Student: How does a nanobody grip a helical surface where greasy leucines and valines lie among positively charged lysines?

Tutor: It has to cover nonpolar patches while accommodating charges that prefer to stay in water. That is the problem posed by this DUF1018 domain-containing protein from Epsilonproteobacteria. Every structure and binding outcome here is computed, with nothing measured.

Student: The target sequence is: MKKNNQALDKYSILIKQILALYYSGCYINNKELQKLAKNIGIETDLTDRETMFKKILTVAIKEQKEVKFFKEISKLLKQRFDEYAKLANDYPNSNQIIKEWMHKLKSTDLLIKQRVAQSLKGRYE

The starting nanobody, our first parent sequence, is: EVQLVESGGGLVQPGGSLRLSCTTSTSLSDILLMGWYRQAPGKQRELVASIDVLGRPNYADSMKGRFTISRDNARNTVFLEMNNLTTEDTAVYYCNAHLWGPDGDIAAYWGQGTQVTVSS

Co-folded model of the target and the binder:
């Protein structure tokens, strides 16, 4: 029985998009996930990325740290985008796949920001 | 820290239109949510409209159809177009922005406000 499905339901589209990065050159590896979790005070064991990601997010939601977790992810995606931008400039004749990965990084970062903003709309000052 | 500067307020006759602008000191792509709020004398500040990083607007029910929020990323500016104004729209209009703060929590920033007065 998956006791955590309801906690994750409000992020289902975002989870799907972030997990889809695992099948491209812009994936977040399991050591990076562990570091992201550690930065917000969540300890986790190294295992497959999908299991780690869902477990970390489940804990972050329970501890009301999911916004901080998404900030860490957004920072990493922007860093990766900047690294690929430099690489794309260095190799202009062979950079089409790099530019496709940059688009995936940007669109995923925008979706993260949109979903966090959605949670803010119920909290007007 | 983000600075927000509102402009475009003023005196207008009932039935008239105004366009408010809010210019930010940071890229709009780094702002999670921008909004317009208003506060009339003796009333609580209320949401008028908000717009997210994807350009998706949200309007308070009473503002639908008369007001339009939009954004221009190139100019770091969010607009509020107000049409068919009535005396009940008289208020100070505030721009705000929500971003991740340094500690990873959400921080809100507010402009100084711009006065809109609807009077014959």
């Amino acid at each position: 029985m998956k006791k955590n499905n309801q906690a994750l339901d409000k992020y289902s589209i975002l989870i799907k998009q972030i997990l889809a990065l695992y099948y491209s050159g812009c994936y977040i590896n399991n050591k990076e996930l562990q570091k992201l979790a550690k930065n917000i005070g969540i300890e986790t064991d190294l295992t497959d990325r999908e299991t780690m990601f869902k477990k970390i997010l489940t804990v972050a939601i329970k501890e009301q740290k999911e916004v901080k977790f998404f900030k860490e992810i957004s920072k990493l995606l922007k860093q990766r985008f900047d690294e690929y931008a430099k690489l794309a400039n260095d190799y202009p004749n062979s950079n089409q796949i790099i530019k496709e990965w940059m688009h995936k990084l940007k669109s995923t970062d925008l979706l993260i920001k949109q979903r966090v903003a959605q949670s803010l709309k119920g909290r007007y000052e | 820290e983000v600075q927000l500067v509102e402009s475009g307020g003023g005196l207008v006759q009932p039935g008239g239109s105004l366009r408010l602008s809010c210019t930010t000191s940071t890229s709009l792509s780094d702002i999670l949510l921008m909004g317009w709020y208003r506060q009339a004398p003796g009333k609580q500040r209320e949401l008028v409209a908000s717009i997210d990083v994807l350009g998706r607007p949200n309007y308070a029910d009473s503002m639908k159809g008369r007001f339009t929020i939009s954004r221009d990323n190139a100019r770091n500016t969010v607009f509020l177009e107000m049409n068919n104004l009535t005396t009940e729209d008289t208020a100070v209009y505030y721009c705000n922005a929500h971003l991740w703060g340094p500690d990873g929590d959400i921080a809100a920033y507010w402009g100084q406000g711009t006065q809109v007065t609807v009077s014959s």

Numbering runs sequentially along each chain, with no antibody scheme. What does the first round, Ser50Arg in CDR2, do?

Tutor: It is predicted to be neutral. The serine has no lasting contact, and the arginine only grazes target Lys121 and Tyr124, while binder Val53 loses touch with target Gln114. The parent sequence stays.

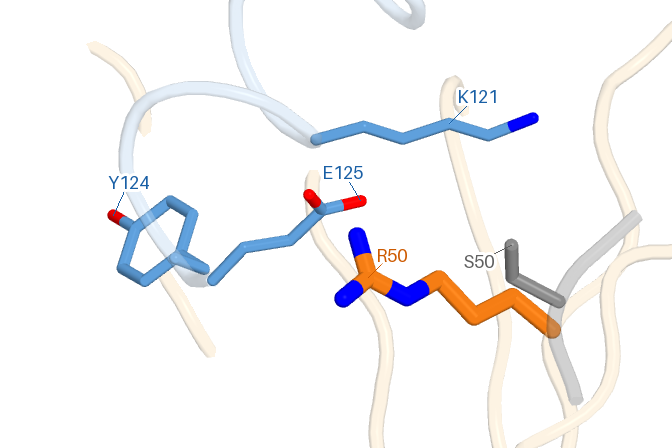
Ser50Arg near target Lys121, Tyr124 and Glu125, with the old side chain gray, the new one orange and target residues blue. These views use one predicted model apiece and draw its polar contacts as dashes; the text follows the consensus of the predictions, so the two can differ.

Student: What about Leu32Asp + Ile106Phe, in CDR1 and CDR3?

Tutor: That variant is a far poorer predicted binder, with no reliable placement on the target. In the parent, Leu32 rests against target Lys113 and Leu120, and Ile106 against Val67 and Leu120. A charge in a greasy patch could be costly, as could a bulky ring, but the pair doesn't tell us which is responsible.

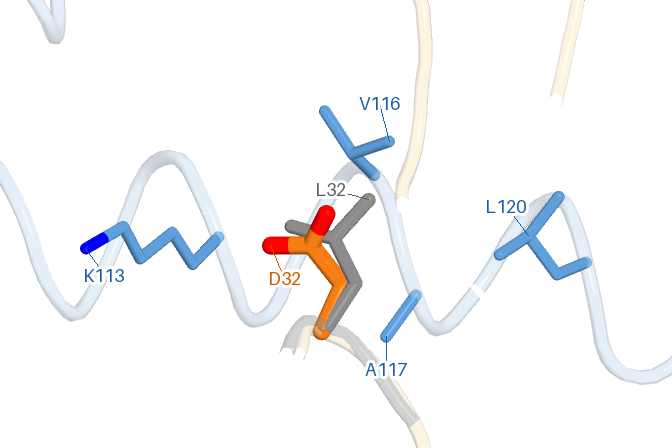
Leu32Asp laid onto the parent's pose, with target Lys113, Val116, Ala117 and Leu120.

Student: And Asp105Asn, in CDR3?

Tutor: Predicted binding is about the same, so it is not kept. The aspartate's salt bridge with target Lys68 gives way to a faint contact. Perhaps water competes so well for these charges that pairing them earns little.

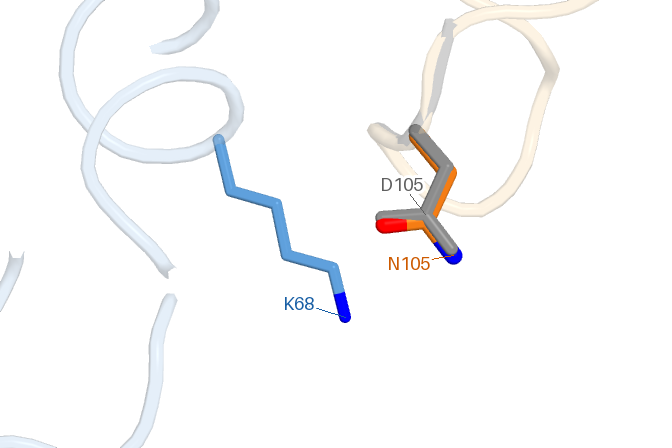
Asp105Asn beside target Lys68.

Student: How does Gly101Tyr fare in the same loop?

Tutor: It is predicted to be neutral, and Gly101 stays. The glycine's backbone hydrogen bond to target Lys71 goes, but binder Trp100, Pro102 and Asp103 gain backbone bonds to Lys71, Lys75 and Lys68, respectively. Losses include binder Asp30's salt bridge to target Lys113 and Trp100's bond to the target's Val67 backbone. The trade seems roughly even.

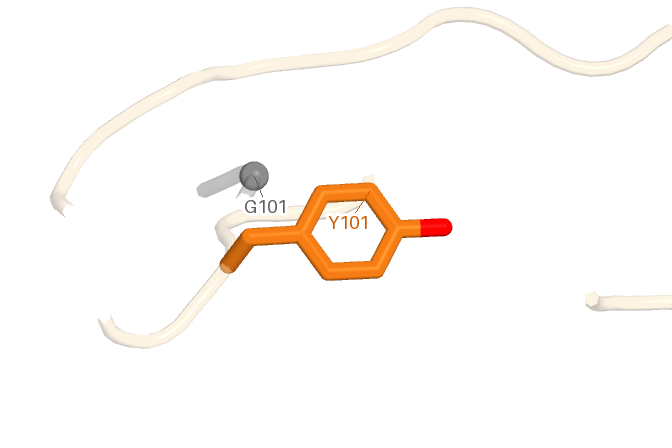
Gly101Tyr, with no target residue close enough to be drawn.

Student: Next is Asn58Ile + Gly101Asn, in CDR2 and CDR3.

Tutor: The pair is expected neither to help nor to hurt, so the parent stands. Ile58 leans on target Lys121, which the asparagine only brushed. Asn101 keeps the backbone bond to target Lys71, and binder Pro102 adds another. More contact need not mean better predicted binding.

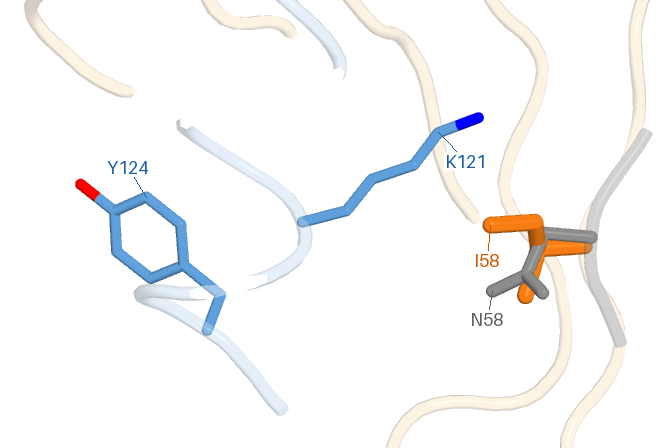
Asn58Ile near target Lys121 and Tyr124.

Student: What happens with Asp30Arg, in CDR1?

Tutor: It is predicted to destabilize the complex severely, leaving no trustworthy binding arrangement. The aspartate pairs with target Lys113, and arginine would set a positive charge beside that lysine. Since Gly101Tyr loses the same bridge without penalty, repulsion or crowding is a likelier cause than the missing bridge alone.

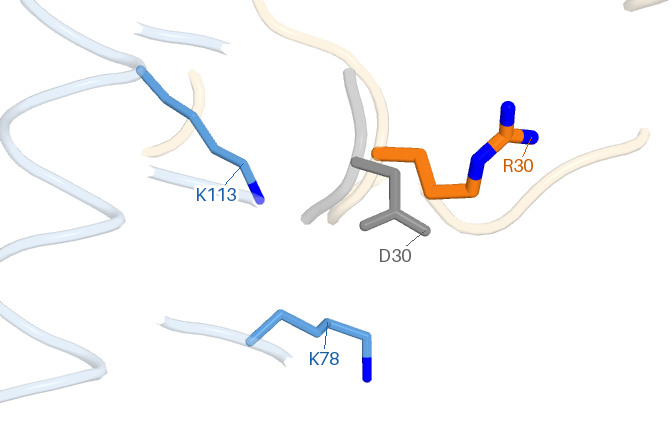
Asp30Arg with target Lys78 and Lys113.

Student: And Arg56Asn, in CDR2?

Tutor: That gives a better predicted binder and becomes the parent sequence. Arg56 sits close to target Arg115, positive against positive, whereas the neutral asparagine just skims target Gln114. With so little new contact, the gain probably comes from relieving repulsion.

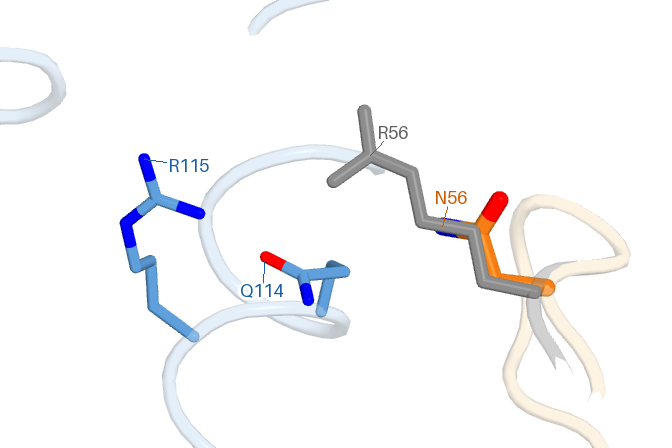
Arg56Asn near target Gln114 and Arg115.

Student: What does Ser50Arg do in this new parent?

Tutor: Again it is predicted to be neutral, and it is left behind. Unlike the serine, the arginine now lies against target Lys121 and forms a salt bridge with Glu125. The nearby lysine may offset that attraction, though the contacts don't settle it.

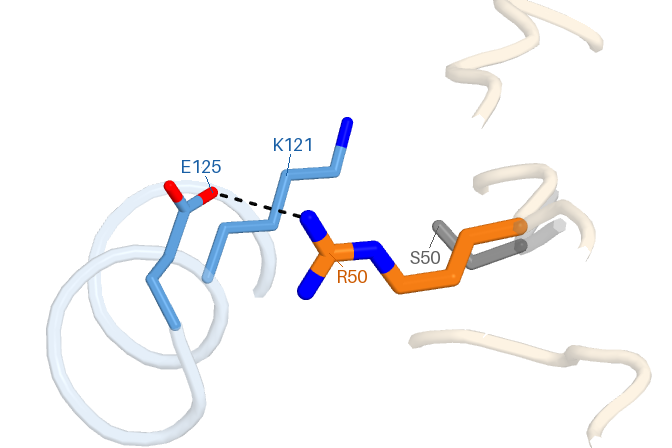
Ser50Arg with target Lys121 and Glu125.

Student: How about Ile106Lys?

Tutor: It is predicted to diminish binding sharply. Isoleucine covers target Val67 and Leu120, while lysine keeps only Leu120 and brings its charge near target Arg123. Binder Trp100 also loses its hold on target Lys113 and its bond to the Val67 backbone, and a new contact between binder Tyr37 and target Tyr124 doesn't compensate. This spot appears to suit a nonpolar side chain.

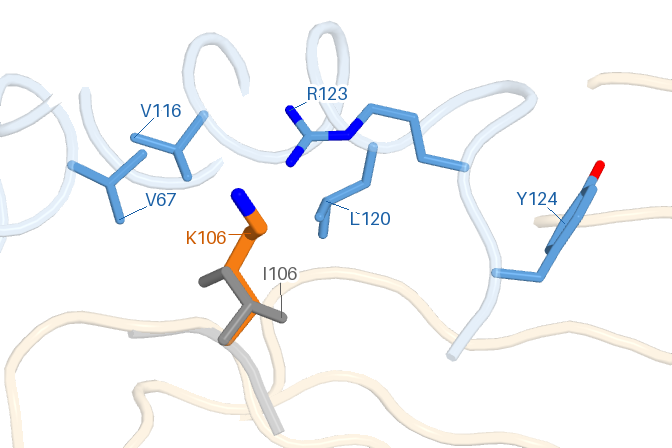
Ile106Lys among target Val67, Val116, Leu120, Arg123 and Tyr124.

Student: Back in CDR1, what about Ser29Phe?

Tutor: It is expected to hurt badly, and the nanobody no longer settles into a credible position. Ser29 makes a backbone hydrogen bond to target Lys113. Phenylalanine has the same backbone atoms, so I suspect its rigid, nonpolar ring fits poorly here, near target Lys106.

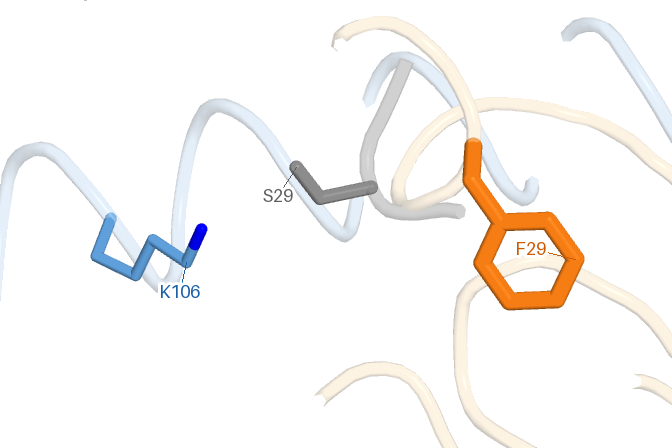
Ser29Phe laid onto the parent's pose, near target Lys106.

Student: And Gly101Ser?

Tutor: Predicted binding hardly moves, so the glycine remains. Serine preserves the backbone bond to target Lys71, and binder Pro102 gains one too. The tolerance of tyrosine, asparagine and serine suggests that this side chain matters little.

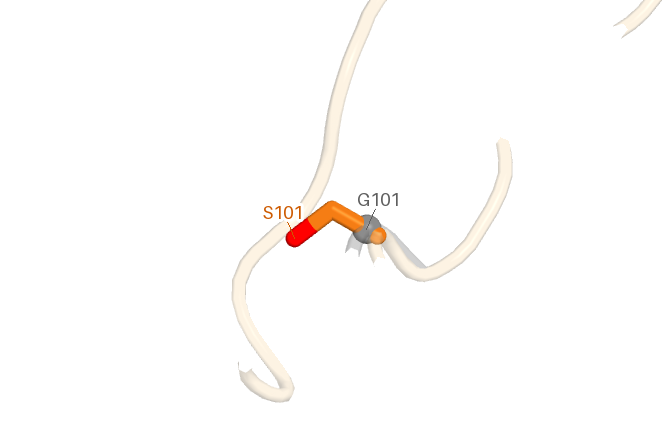
Gly101Ser, with no target residue near enough to be shown.

Student: What does Asn58Trp do?

Tutor: It is predicted to be neutral and isn't carried forward. The asparagine grazes target Lys121, and even the large indole only grazes Lys121 and Glu125. Elsewhere, binder Asp30 loses a salt bridge it makes with target Lys78 in this parent. Position 58 seems too peripheral for bulk to pay.

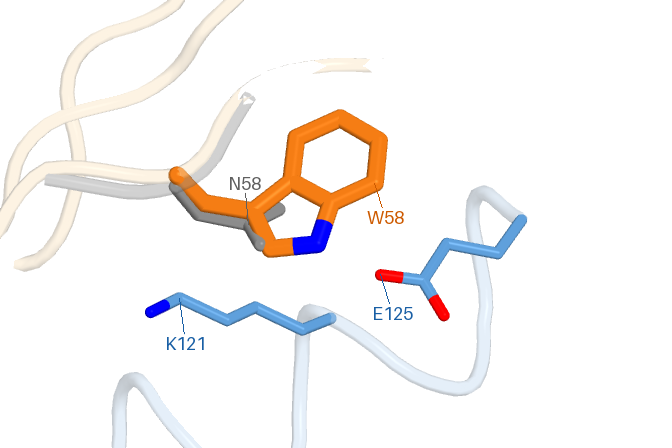
Asn58Trp near target Lys121 and Glu125.

Student: And Leu54Phe, also in CDR2?

Tutor: It is expected to make little difference, so Leu54 stays. Both side chains lie against target Leu110 and Gln114, and the ring also reaches Leu111. Leucine apparently covers this patch well enough.

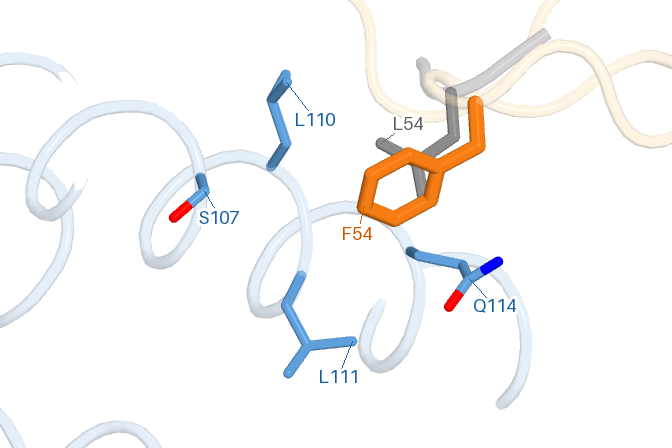
Leu54Phe with target Ser107, Leu110, Leu111 and Gln114.

Student: How does Ser29Glu fare?

Tutor: It is predicted to boost binding and joins the parent sequence. Glutamate keeps the serine's backbone bond to target Lys113, rests against Leu110 and forms a salt bridge with Lys106. Its flexible carbon chain and charged tip plausibly suit this mixed surface in a way that phenylalanine's ring cannot.

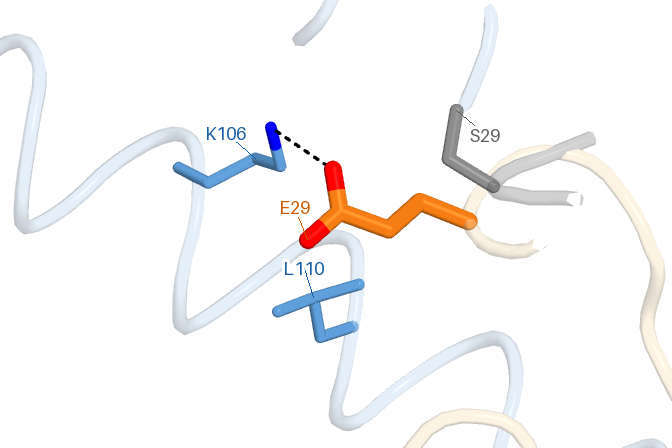
Ser29Glu with target Lys106 and Leu110.

Student: Next is Leu33Tyr + Asp103Pro, in CDR1 and CDR3.

Tutor: Together they are predicted to be beneficial, and both enter the parent sequence. Tyr33 touches target Ala117 as the leucine does, while Pro103 gives up the aspartate's faint contact with target Lys68. The larger changes lie elsewhere. Binder Leu32 gains target Val116, and binder Trp100 reaches Ile112 and hydrogen-bonds to Ser74 in place of the Val67 backbone. Binder Asp30 and His98 lose target Lys113 and Leu120, respectively. The loops may be seated better, but neither edit can be credited alone.

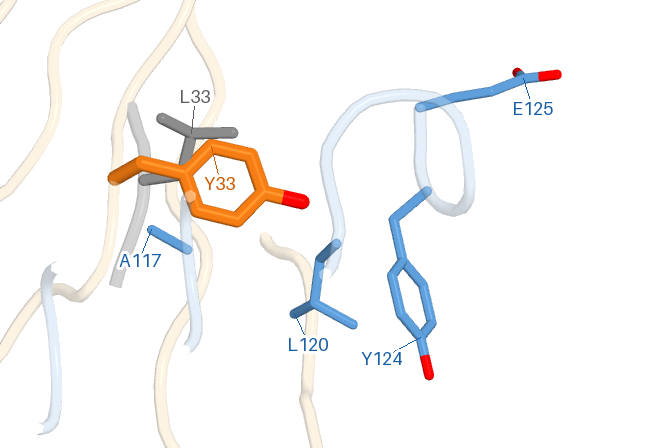
Leu33Tyr near target Ala117, Leu120, Tyr124 and Glu125.

Student: What about Asn96Ser + Trp100Arg, both in CDR3?

Tutor: The pair is predicted to be strongly deleterious, with no dependable model of the complex. Asn96 has no lasting target contact, but Trp100 nestles among target Phe70, Lys71, Ser74, Ile112, Lys113 and Val116. Replacing that ring with a positive charge between lysines is the likelier culprit, although Asn96Ser could also disturb the loop.

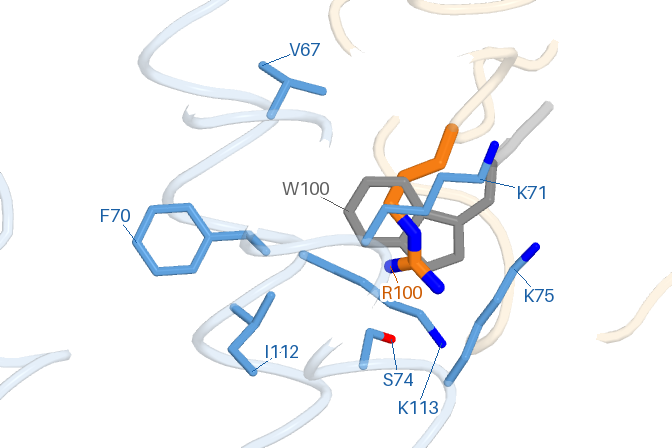
Trp100Arg laid onto the parent's pose, with target Val67, Phe70, Lys71, Ser74, Lys75, Ile112 and Lys113.

Student: And Val53Trp, in CDR2?

Tutor: It is a much poorer predicted binder, lacking any convincing docked position. Valine fits against target Leu110, Lys113 and Gln114 on the helix face, where there is probably no room for an indole.

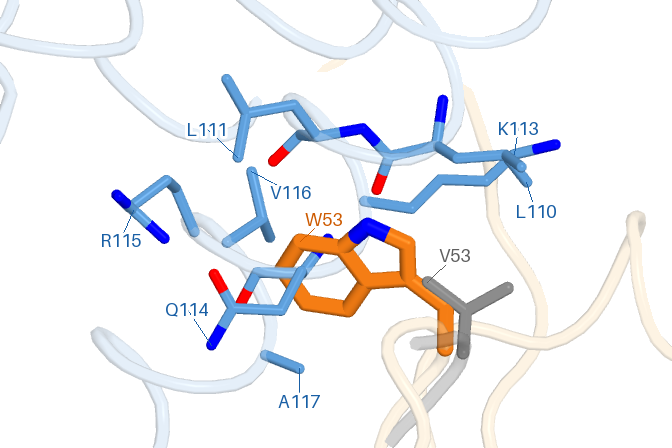
Val53Trp laid onto the parent's pose, with target Leu110, Leu111 and Lys113 through Ala117.

Student: Which design comes out best overall?

Tutor: The one carrying Ser29Glu + Leu33Tyr + Arg56Asn + Asp103Pro. It is a far better predicted binder than the start, and its interface is modelled with confidence. Its sequence is: EVQLVESGGGLVQPGGSLRLSCTTSTSLEDILYMGWYRQAPGKQRELVASIDVLGNPNYADSMKGRFTISRDNARNTVFLEMNNLTTEDTAVYYCNAHLWGPPGDIAAYWGQGTQVTVSS

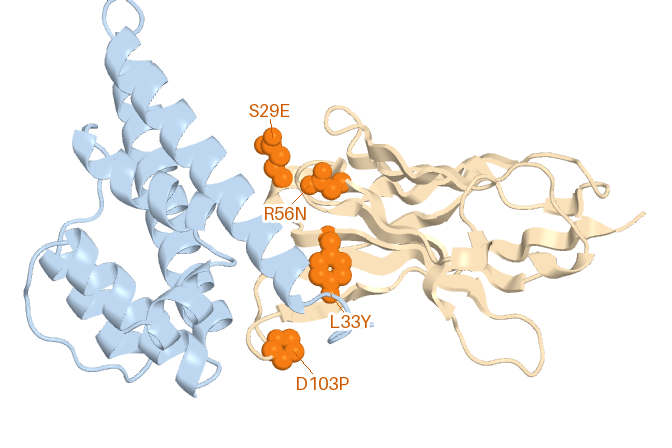
The final complex, with the target pale blue, the binder pale orange and side chains that differ from the start as orange spheres.

Student: So what does this target want from a binder?

Tutor: The predictions favor a nonpolar core with acidic or neutral edges. Binder Trp100 supplies a large aromatic ring between the target helices bearing Phe70 and Val116, with a hydrogen bond to Ser74. Aliphatic Leu32 covers target Lys113 and Val116, and Ile106 covers Val67 and Leu120. Position 53 favors a compact side chain against target Leu110, while 54 accepts leucine or phenylalanine. Binder Tyr33 meets target Ala117, and Asp52 hydrogen-bonds to Gln114.

At the edges, the predictions favor glutamate at binder position 29, facing target Lys106, and a neutral residue at 56, near Arg115. Positions 50, 58, 101 and 105 tolerate the changes tried. The things to avoid are positive charge at 30, 56 and 106, bulky rings at 29 and 53 and, less certainly because those edits come paired, charge at 32 or 100.